# Designing a minibinder against a bacterial HTH arsR-type domain-containing protein

The target is a bacterial HTH arsR-type domain-containing protein.

Target sequence: MIVLSNDCFIKGVATIKNKEMLHDHGQDLSYVLKCMPDVQFFLDGAAVFQQLCDGSRLRILWLLCHCEECGHNISAALGMSPASVSHHLKTLKLHELIKSRRVGKEVYYSLADSEKARLVHQMVDDFFKMSCPLKGL

Starting binder sequence: SVSFAEAFGSSFMVMLIAREPAKRSGVDDPDIIRDLLNDLRRDLRDAFHDALDNGGRFDDDFKRKMADAMRKFMRDLHDRANQ

Backbone model:
């Protein structure tokens, strides 16, 4: 019955307060819970969130939104130690935000082809007020 | 208040999370989903830029605007599911 008629379930949850008087607790909560991802999605999302909440990793991600580069040049361009850059690149790659390719003895990094990486790029372009990189800002 | 990087990461997390409710919404038209997600991204971008213009302070006003954007997105999604 519940599978065939959503009305029977909803009637059992109806409250005295009308929708305009509710702070969207009852009916909005039911819809939110219907749409809620499973717990593993939140754990995976939190891991990605943590990657973006580091200023050094965000600088590396910003750079790689605009070019493909090797770790040495990333270190030089951003004024970061080679060890720090290597650690951040490893972590970003583990979380599928960047990818790498080998050309001879050099490893080059760029944004991954994942939906997460495309979203990062889109938001970098939208959220960072553009100053022309050539002007030195 | 939160740092620039935390504000960006929080905005990213909202967008990432919002894709799952969209998938489960009952709205089948991918163009509608795309438009609602774009509206959410624009609202978050505007809140972010407002904070940047206010001395780069990501305070309670920024957090409130993020929450409002997500509530609006969920309301719009629900309304479209009922059409």
């Amino acid at each position: 019955m519940i599978v065939l008629s959503n009305d029977c379930f909803i009637k059992g949850v109806a409250t005295i307060k009308n929708k305009e008087m509710l702070h969207d607790h009852g009916q909005d909560l039911s819809y939110v819970l219907k749409c809620m991802p499973d717990v593993q999605f939140f754990l995976d999302g939190a891991a990605v969130f943590q990657q973006l909440c580091d200023g050094s990793r965000l600088r590396i991600l910003w750079l790689l939104c605009h070019c493909e580069e090797c770790g040495h040049n990333i270190s030089a361009a951003l004024g970061m130690s080679p060890a720090s850059v290597s650690h951040h690149l490893k972590t970003l790659k583990l979380h599928e935000l960047i990818k790498s390719r080998r050309v001879g003895k050099e490893v080059y990094y760029s944004l991954a082809d994942s939906e997460k990486a495309r979203l990062v790029h889109q938001m970098v372009d939208d959220f960072f007020k553009m100053s022309c990189p050539l002007k030195g800002l | 208040s939160v740092s620039f990087a935390e504000a960006f990461g929080s905005s990213f997390m909202v967008m990432l999370i919002a894709r799952e409710p969209a998938k489960r919404s009952g709205v089948d038209d991918p163009d509608i989903i795309r438009d609602l997600l774009n509206d959410l991204r624009r609202d978050l971008r505007d809140a972010f830029h407002d904070a940047l213009d206010n001395g780069g302070r990501f305070d309670d006003d920024f957090k409130r605007k993020m929450a409002d954007a997500m509530r609006k997105f969920m309301r719009d999604l629900h309304d479209r599911a009922n059409q």

Every structure described here, and every gain, loss or absence of change in binding, is computed rather than measured.

## A5I and E20Q

The first candidate carries two mutations in the binder's first helix, where A5 rests against target C53 and E20 against target P37 and F41. Together, A5I and E20Q are predicted to diminish binding sharply. The model cannot place this binder reliably. A branched isoleucine may crowd the spot that alanine fits, although the loss of the glutamate's charge could also contribute.

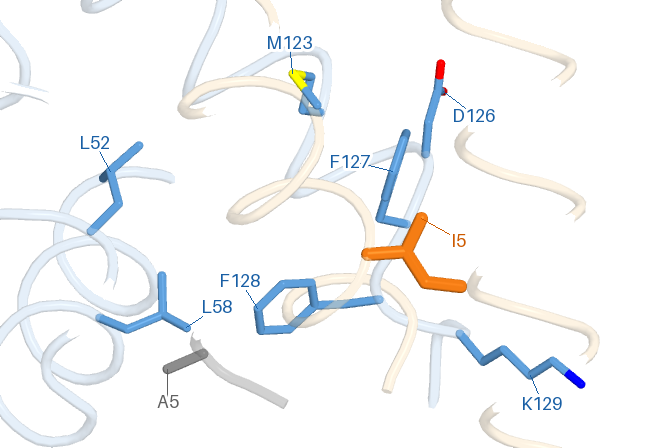
A5I overlaid on the parent's pose near target L52, L58 and F128, with the old side chain gray, the new one orange and target residues blue. These views use one predicted model apiece and draw its polar contacts as dashes; the text goes by what most predictions agree on, which may be fewer bonds.

## G9I and R41N

Binder G9, in helix 1, only grazes target F49, L52 and C53, while R41, in helix 2, touches target Q122 and forms a salt bridge with D126. The candidate with G9I and R41N comes out far behind in the prediction. Its placement is uncertain. Isoleucine may be too large for the gap, and asparagine cannot form a salt bridge, so either could be responsible.

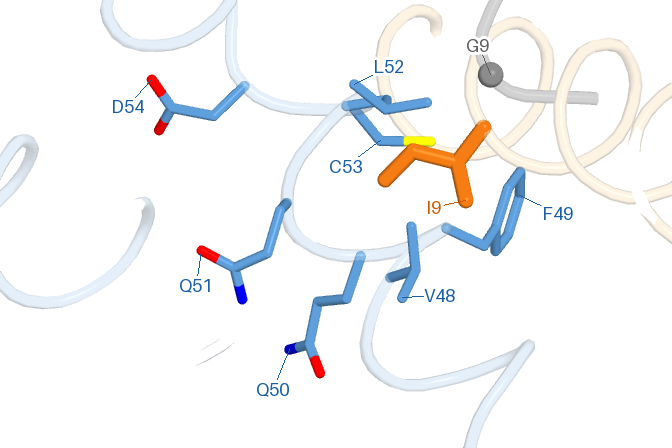
G9I overlaid on the parent's pose beside target F49, L52 and C53.

## F8I

The ring of binder F8, in helix 1, lies among target L58, M123, V124, F127 and F128. F8I alone is predicted to weaken binding severely. No dependable complex emerges, which suggests that hydrophobicity is not enough and that this pocket needs the reach and flat face of the ring.

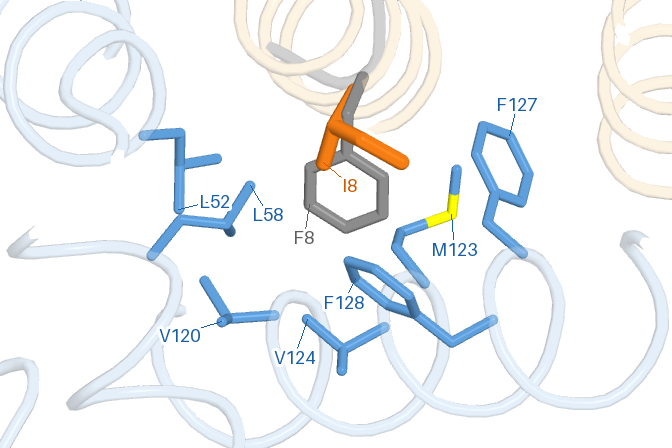
F8I with target L58, M123, V124, F127 and F128.

## M15V and S25A

In helix 1, binder M15 contacts target L119 and M123, and S25 makes a backbone hydrogen bond to target Y31. With M15V and S25A, the candidate is inferior by the score. Valine keeps both of methionine's partners, but A25 loses the hydrogen bond and only brushes target Y31 and C35. The cost may lie in that bond or in the fit of the shorter valine.

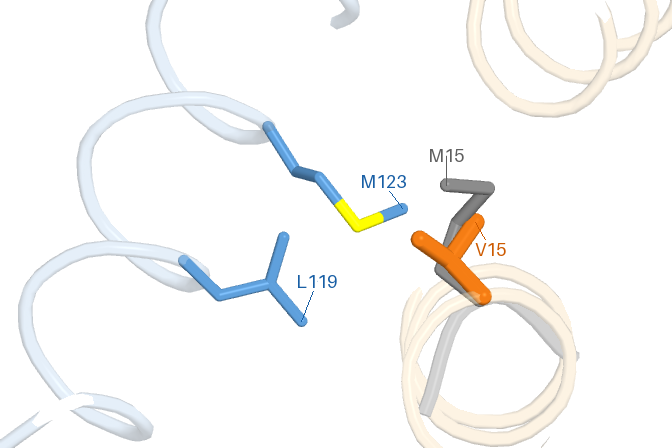
M15V beside target L119 and M123.

## A5E and M15F

A5E replaces the binder alanine next to target C53, and M15F the methionine against target L119 and M123. The pair is predicted to impair binding greatly, leaving no trustworthy arrangement of the chains. Burying a charge at position 5 or forcing a rigid ring into position 15 could each explain this.

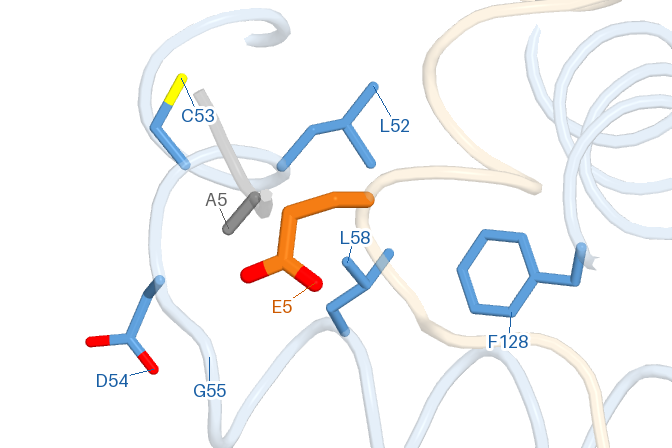
A5E overlaid on the parent's pose near target L52, C53 and D54.

## R41K

R41K keeps the positive charge of the binder residue that touches target Q122 and pairs with D126. The candidate falls far behind in the prediction and has no reliable docked position. Charge alone appears insufficient: arginine's longer reach and ability to donate several hydrogen bonds probably matter, consistent with the earlier candidate containing R41N.

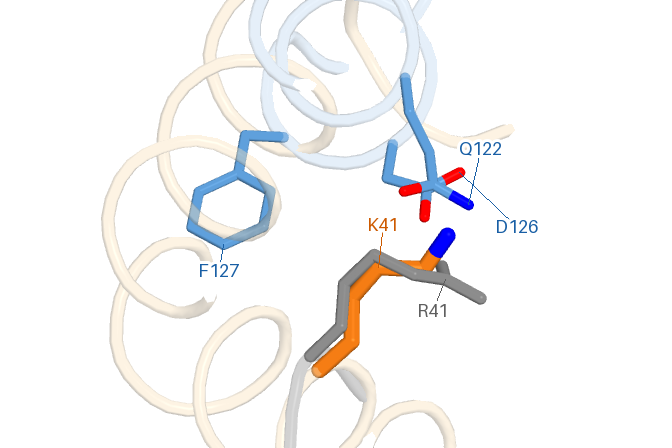
R41K overlaid on the parent's pose with target Q122, D126 and F127.

## R19Q

Binder R19, in helix 1, forms a salt bridge with target E115. R19Q leaves predicted binding essentially unchanged and is not retained. Glutamine finds no lasting partner, and elsewhere the contact of binder L44 with target F127 and the salt bridge of binder D53 with target K129 disappear. These interactions seem dispensable, perhaps because exposed charges are nearly as well satisfied by water.

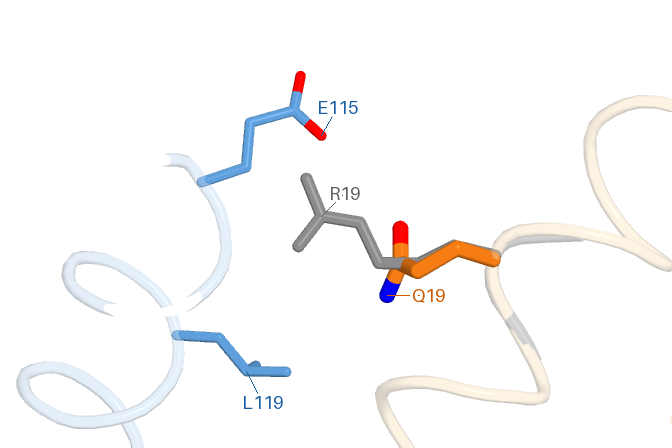
R19Q near target E115 and L119.

## I17A

Binder I17, in helix 1, leans on target F42. Shortening it through I17A is predicted to weaken binding. Alanine loses F42 and only skims target P37 and F41, while binder L44 parts from target F127. A larger nonpolar side chain is probably needed to cover this aromatic surface.

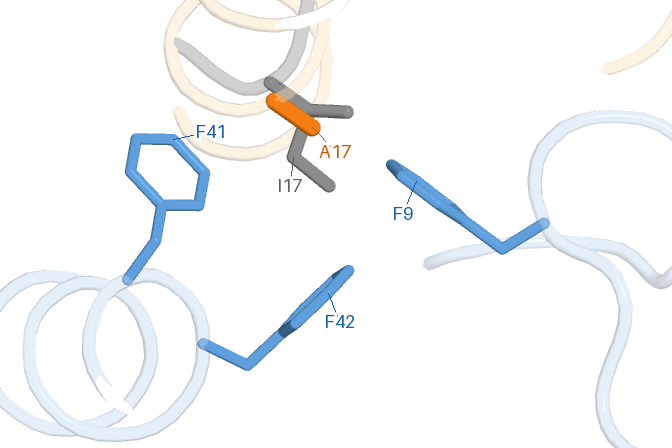
I17A with target F9, F41 and F42.

## A5M

A5M changes only the binder alanine beside target C53. The result is markedly inferior by the score, and the binder cannot be positioned with confidence. Because even a flexible side chain fares badly without a second mutation, limited room at position 5 is a likely explanation.

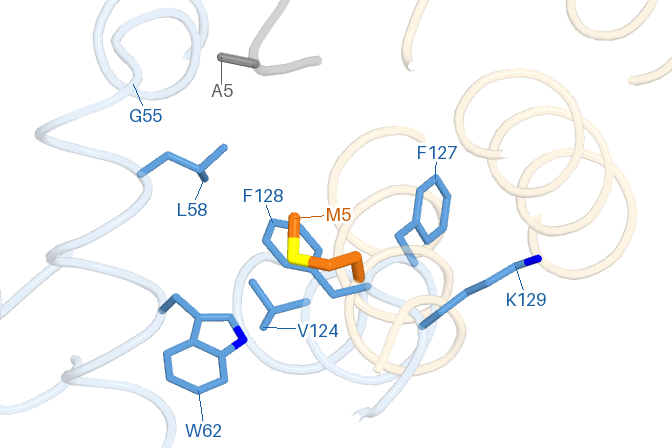
A5M overlaid on the parent's pose near target G55, L58 and F128.

## P21Y

Binder P21, in helix 1, touches target C35. P21Y is predicted to improve binding, and this candidate becomes the parent sequence. Tyrosine spreads over target V32, C35, M36 and P37 and hydrogen bonds to the V32 backbone. Binder L16 and R19 also gain contacts with target F41 and L119, respectively, although binder R24 loses its hydrogen bond to the target M36 backbone. The gain plausibly comes from a ring that covers nonpolar surface while its hydroxyl finds a polar partner.

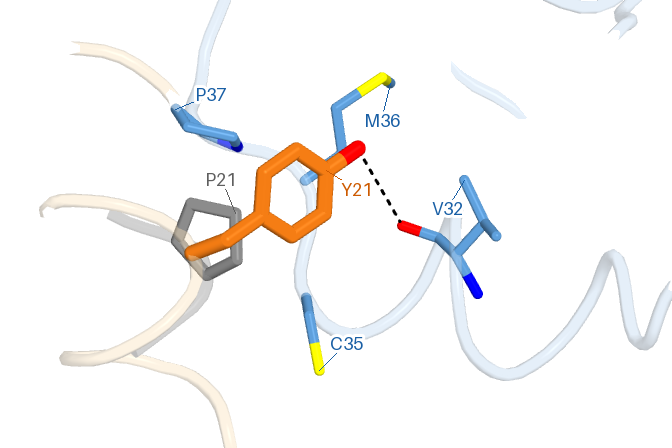
P21Y with target V32, C35, M36 and P37.

## A5L and L16M

In the new parent sequence, binder A5 meets target C53 and D54, and L16, also in helix 1, meets target F41 and L119. Combining A5L and L16M is predicted to diminish binding. Both residues keep their partners, but nearby binder F4 loses target L58 and binder E6 loses target C53, while helix 2 contacts rearrange. Leucine may nudge the start of helix 1 outward, in keeping with the other enlargements of A5, though L16M could share the cost.

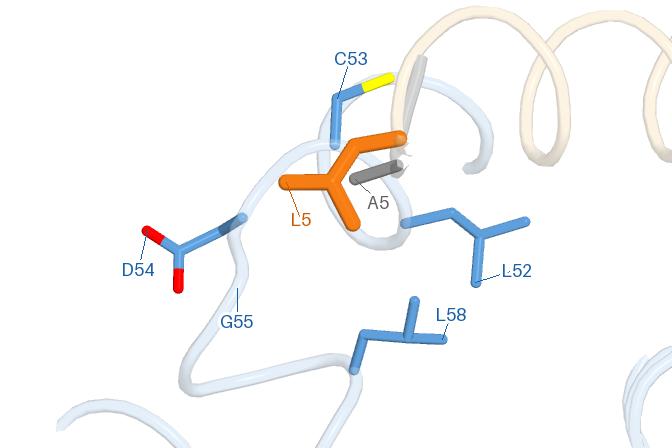
A5L beside target L52, C53 and D54.

## M15I and F48L

This candidate pairs M15I, at the binder's contact with target L119 and M123, with F48L, where helix 2 meets target F127. Binding is predicted to weaken considerably. Both replacements keep those partners; binder R24 gains target M36, and binder H49 loses target K129. These small shifts do not explain so large a drop. Every candidate replacing M15 has lost ground, but always with a second mutation.

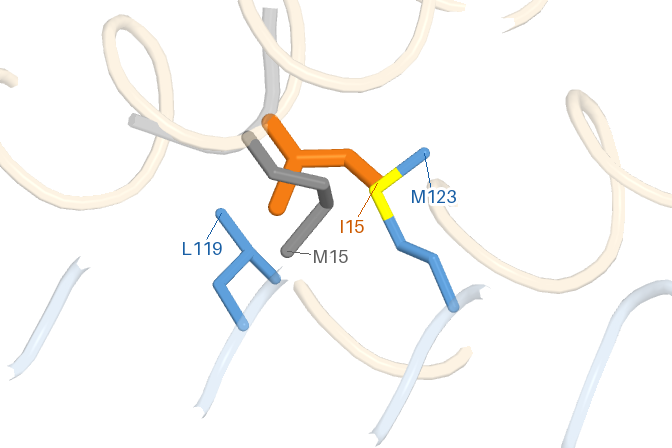
M15I against target L119 and M123.

## R45P and L77F

Binder R45, in helix 2, contacts target F127 and forms a salt bridge with D126, while L77, in helix 3, hardly reaches target Y31. R45P with L77F comes out about level in the prediction, so the parent sequence stands. Proline still touches both residues without the salt bridge, and F77 remains peripheral. Binder I17 gains target P37 as Y21 loses it, and binder F48 gains target F128. The bridge from R45 seems less important than that from R41, unless the other changes compensate.

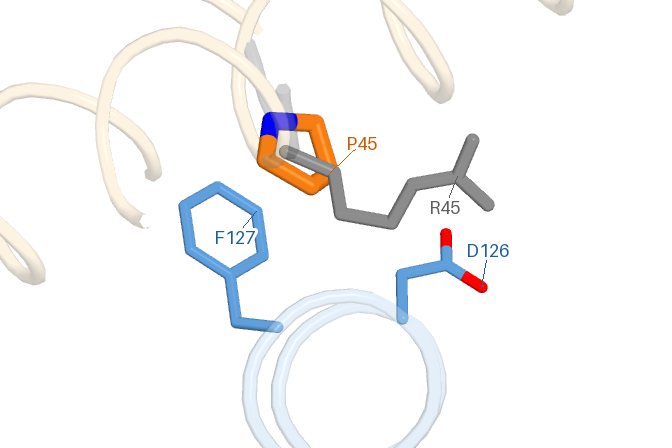
R45P beside target D126 and F127.

## L16Y

L16Y replaces the binder leucine that lies against target F41 and L119. It is predicted to boost binding and is carried forward. Tyrosine settles against target F41 and G45 and hydrogen bonds to the backbone of both. These bonds probably outweigh the contacts lost with target L119, between binder F12 and target K116, and between binder H49 and target K129. Glycine's lack of a side chain may help the hydroxyl reach the backbone.

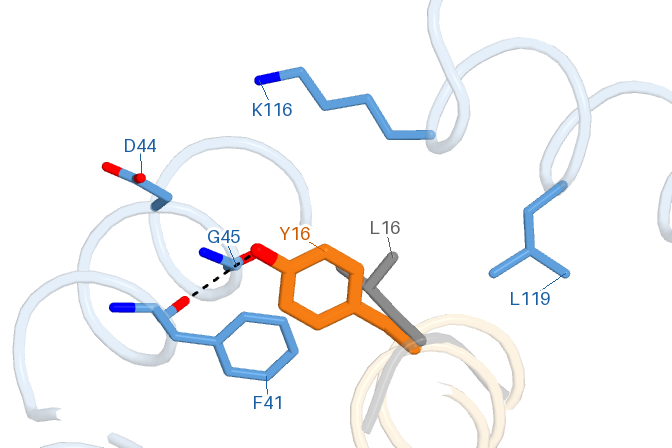
L16Y with target F41, G45, K116 and L119.

## G9A and F12V

In helix 1, binder G9 lightly brushes target F49, L52 and C53, and F12 sits among target V48, L52, L119, V120 and M123. The candidate with G9A and F12V comes out ahead in the prediction and becomes the parent sequence. Alanine now contacts target L52, and valine meets F49, L52, L119 and M123. Binder F8 also gains target L52, and binder M13 gains target F42 and A46. A smaller residue at position 12 may let the helix settle, while alanine favors helical structure without isoleucine's bulk. Neither mutation can be credited alone.

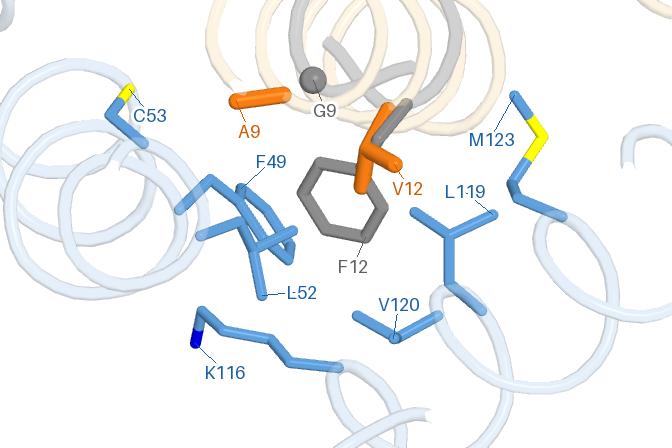
G9A and F12V with target F49, L52, L119 and M123.

## M13T and I17E

Binder M13, in helix 1, covers target F42, G45 and A46, and I17 also rests on F42. M13T and I17E together are predicted to impair binding severely. The model no longer settles on a credible complex. A short polar residue and a charged one probably both suit this nonpolar patch poorly, though their effects are not separated.

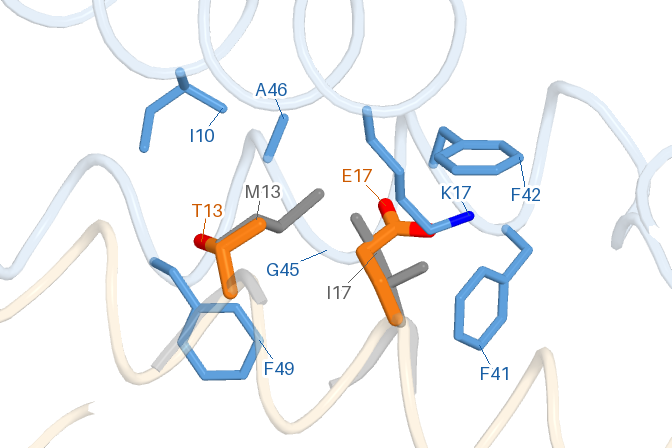
M13T and I17E overlaid on the parent's pose near target F41, F42, G45 and A46.

## The final design and the target's preferences

The best design carries G9A, F12V, L16Y and P21Y. It is far superior to the starting binder by the score, and its interface is modelled with confidence.

Final binder sequence: SVSFAEAFASSVMVMYIAREYAKRSGVDDPDIIRDLLNDLRRDLRDAFHDALDNGGRFDDDFKRKMADAMRKFMRDLHDRANQ

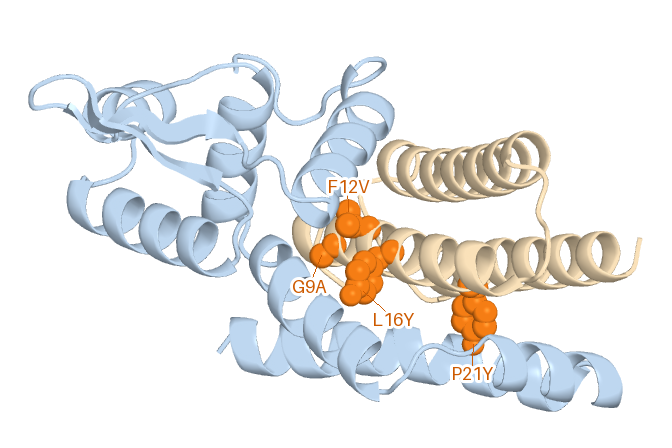
The final complex, with the target pale blue, the binder pale orange and side chains that differ from the start as orange spheres.

The predictions favor a first helix whose nonpolar side chains are closely matched in size to the target surface. Binder position 8 calls for phenylalanine in the pocket around target L58, V124, F127 and F128. Position 5 favors alanine beside target C53, and alanine at 9 with valine at 12 suits the surface around target L52. Position 17 needs nonpolar bulk against target F42. Methionines at 13 and 15 and phenylalanine at 48 are best kept, although the evidence comes only from paired mutations.

Tyrosines at binder positions 16 and 21 are favored, apparently because they combine surface coverage with hydrogen bonds to the target backbone at F41, G45 and V32. Among the charged residues, arginine at 41 opposite target D126 matters most in the predictions, whereas the salt bridges from positions 19 and 45 appear expendable. The changes to avoid are enlarging position 5, replacing the ring at 8 with isoleucine, substituting even lysine at 41 and, less certainly, putting bulk at 9 or polar residues at 13 and 17.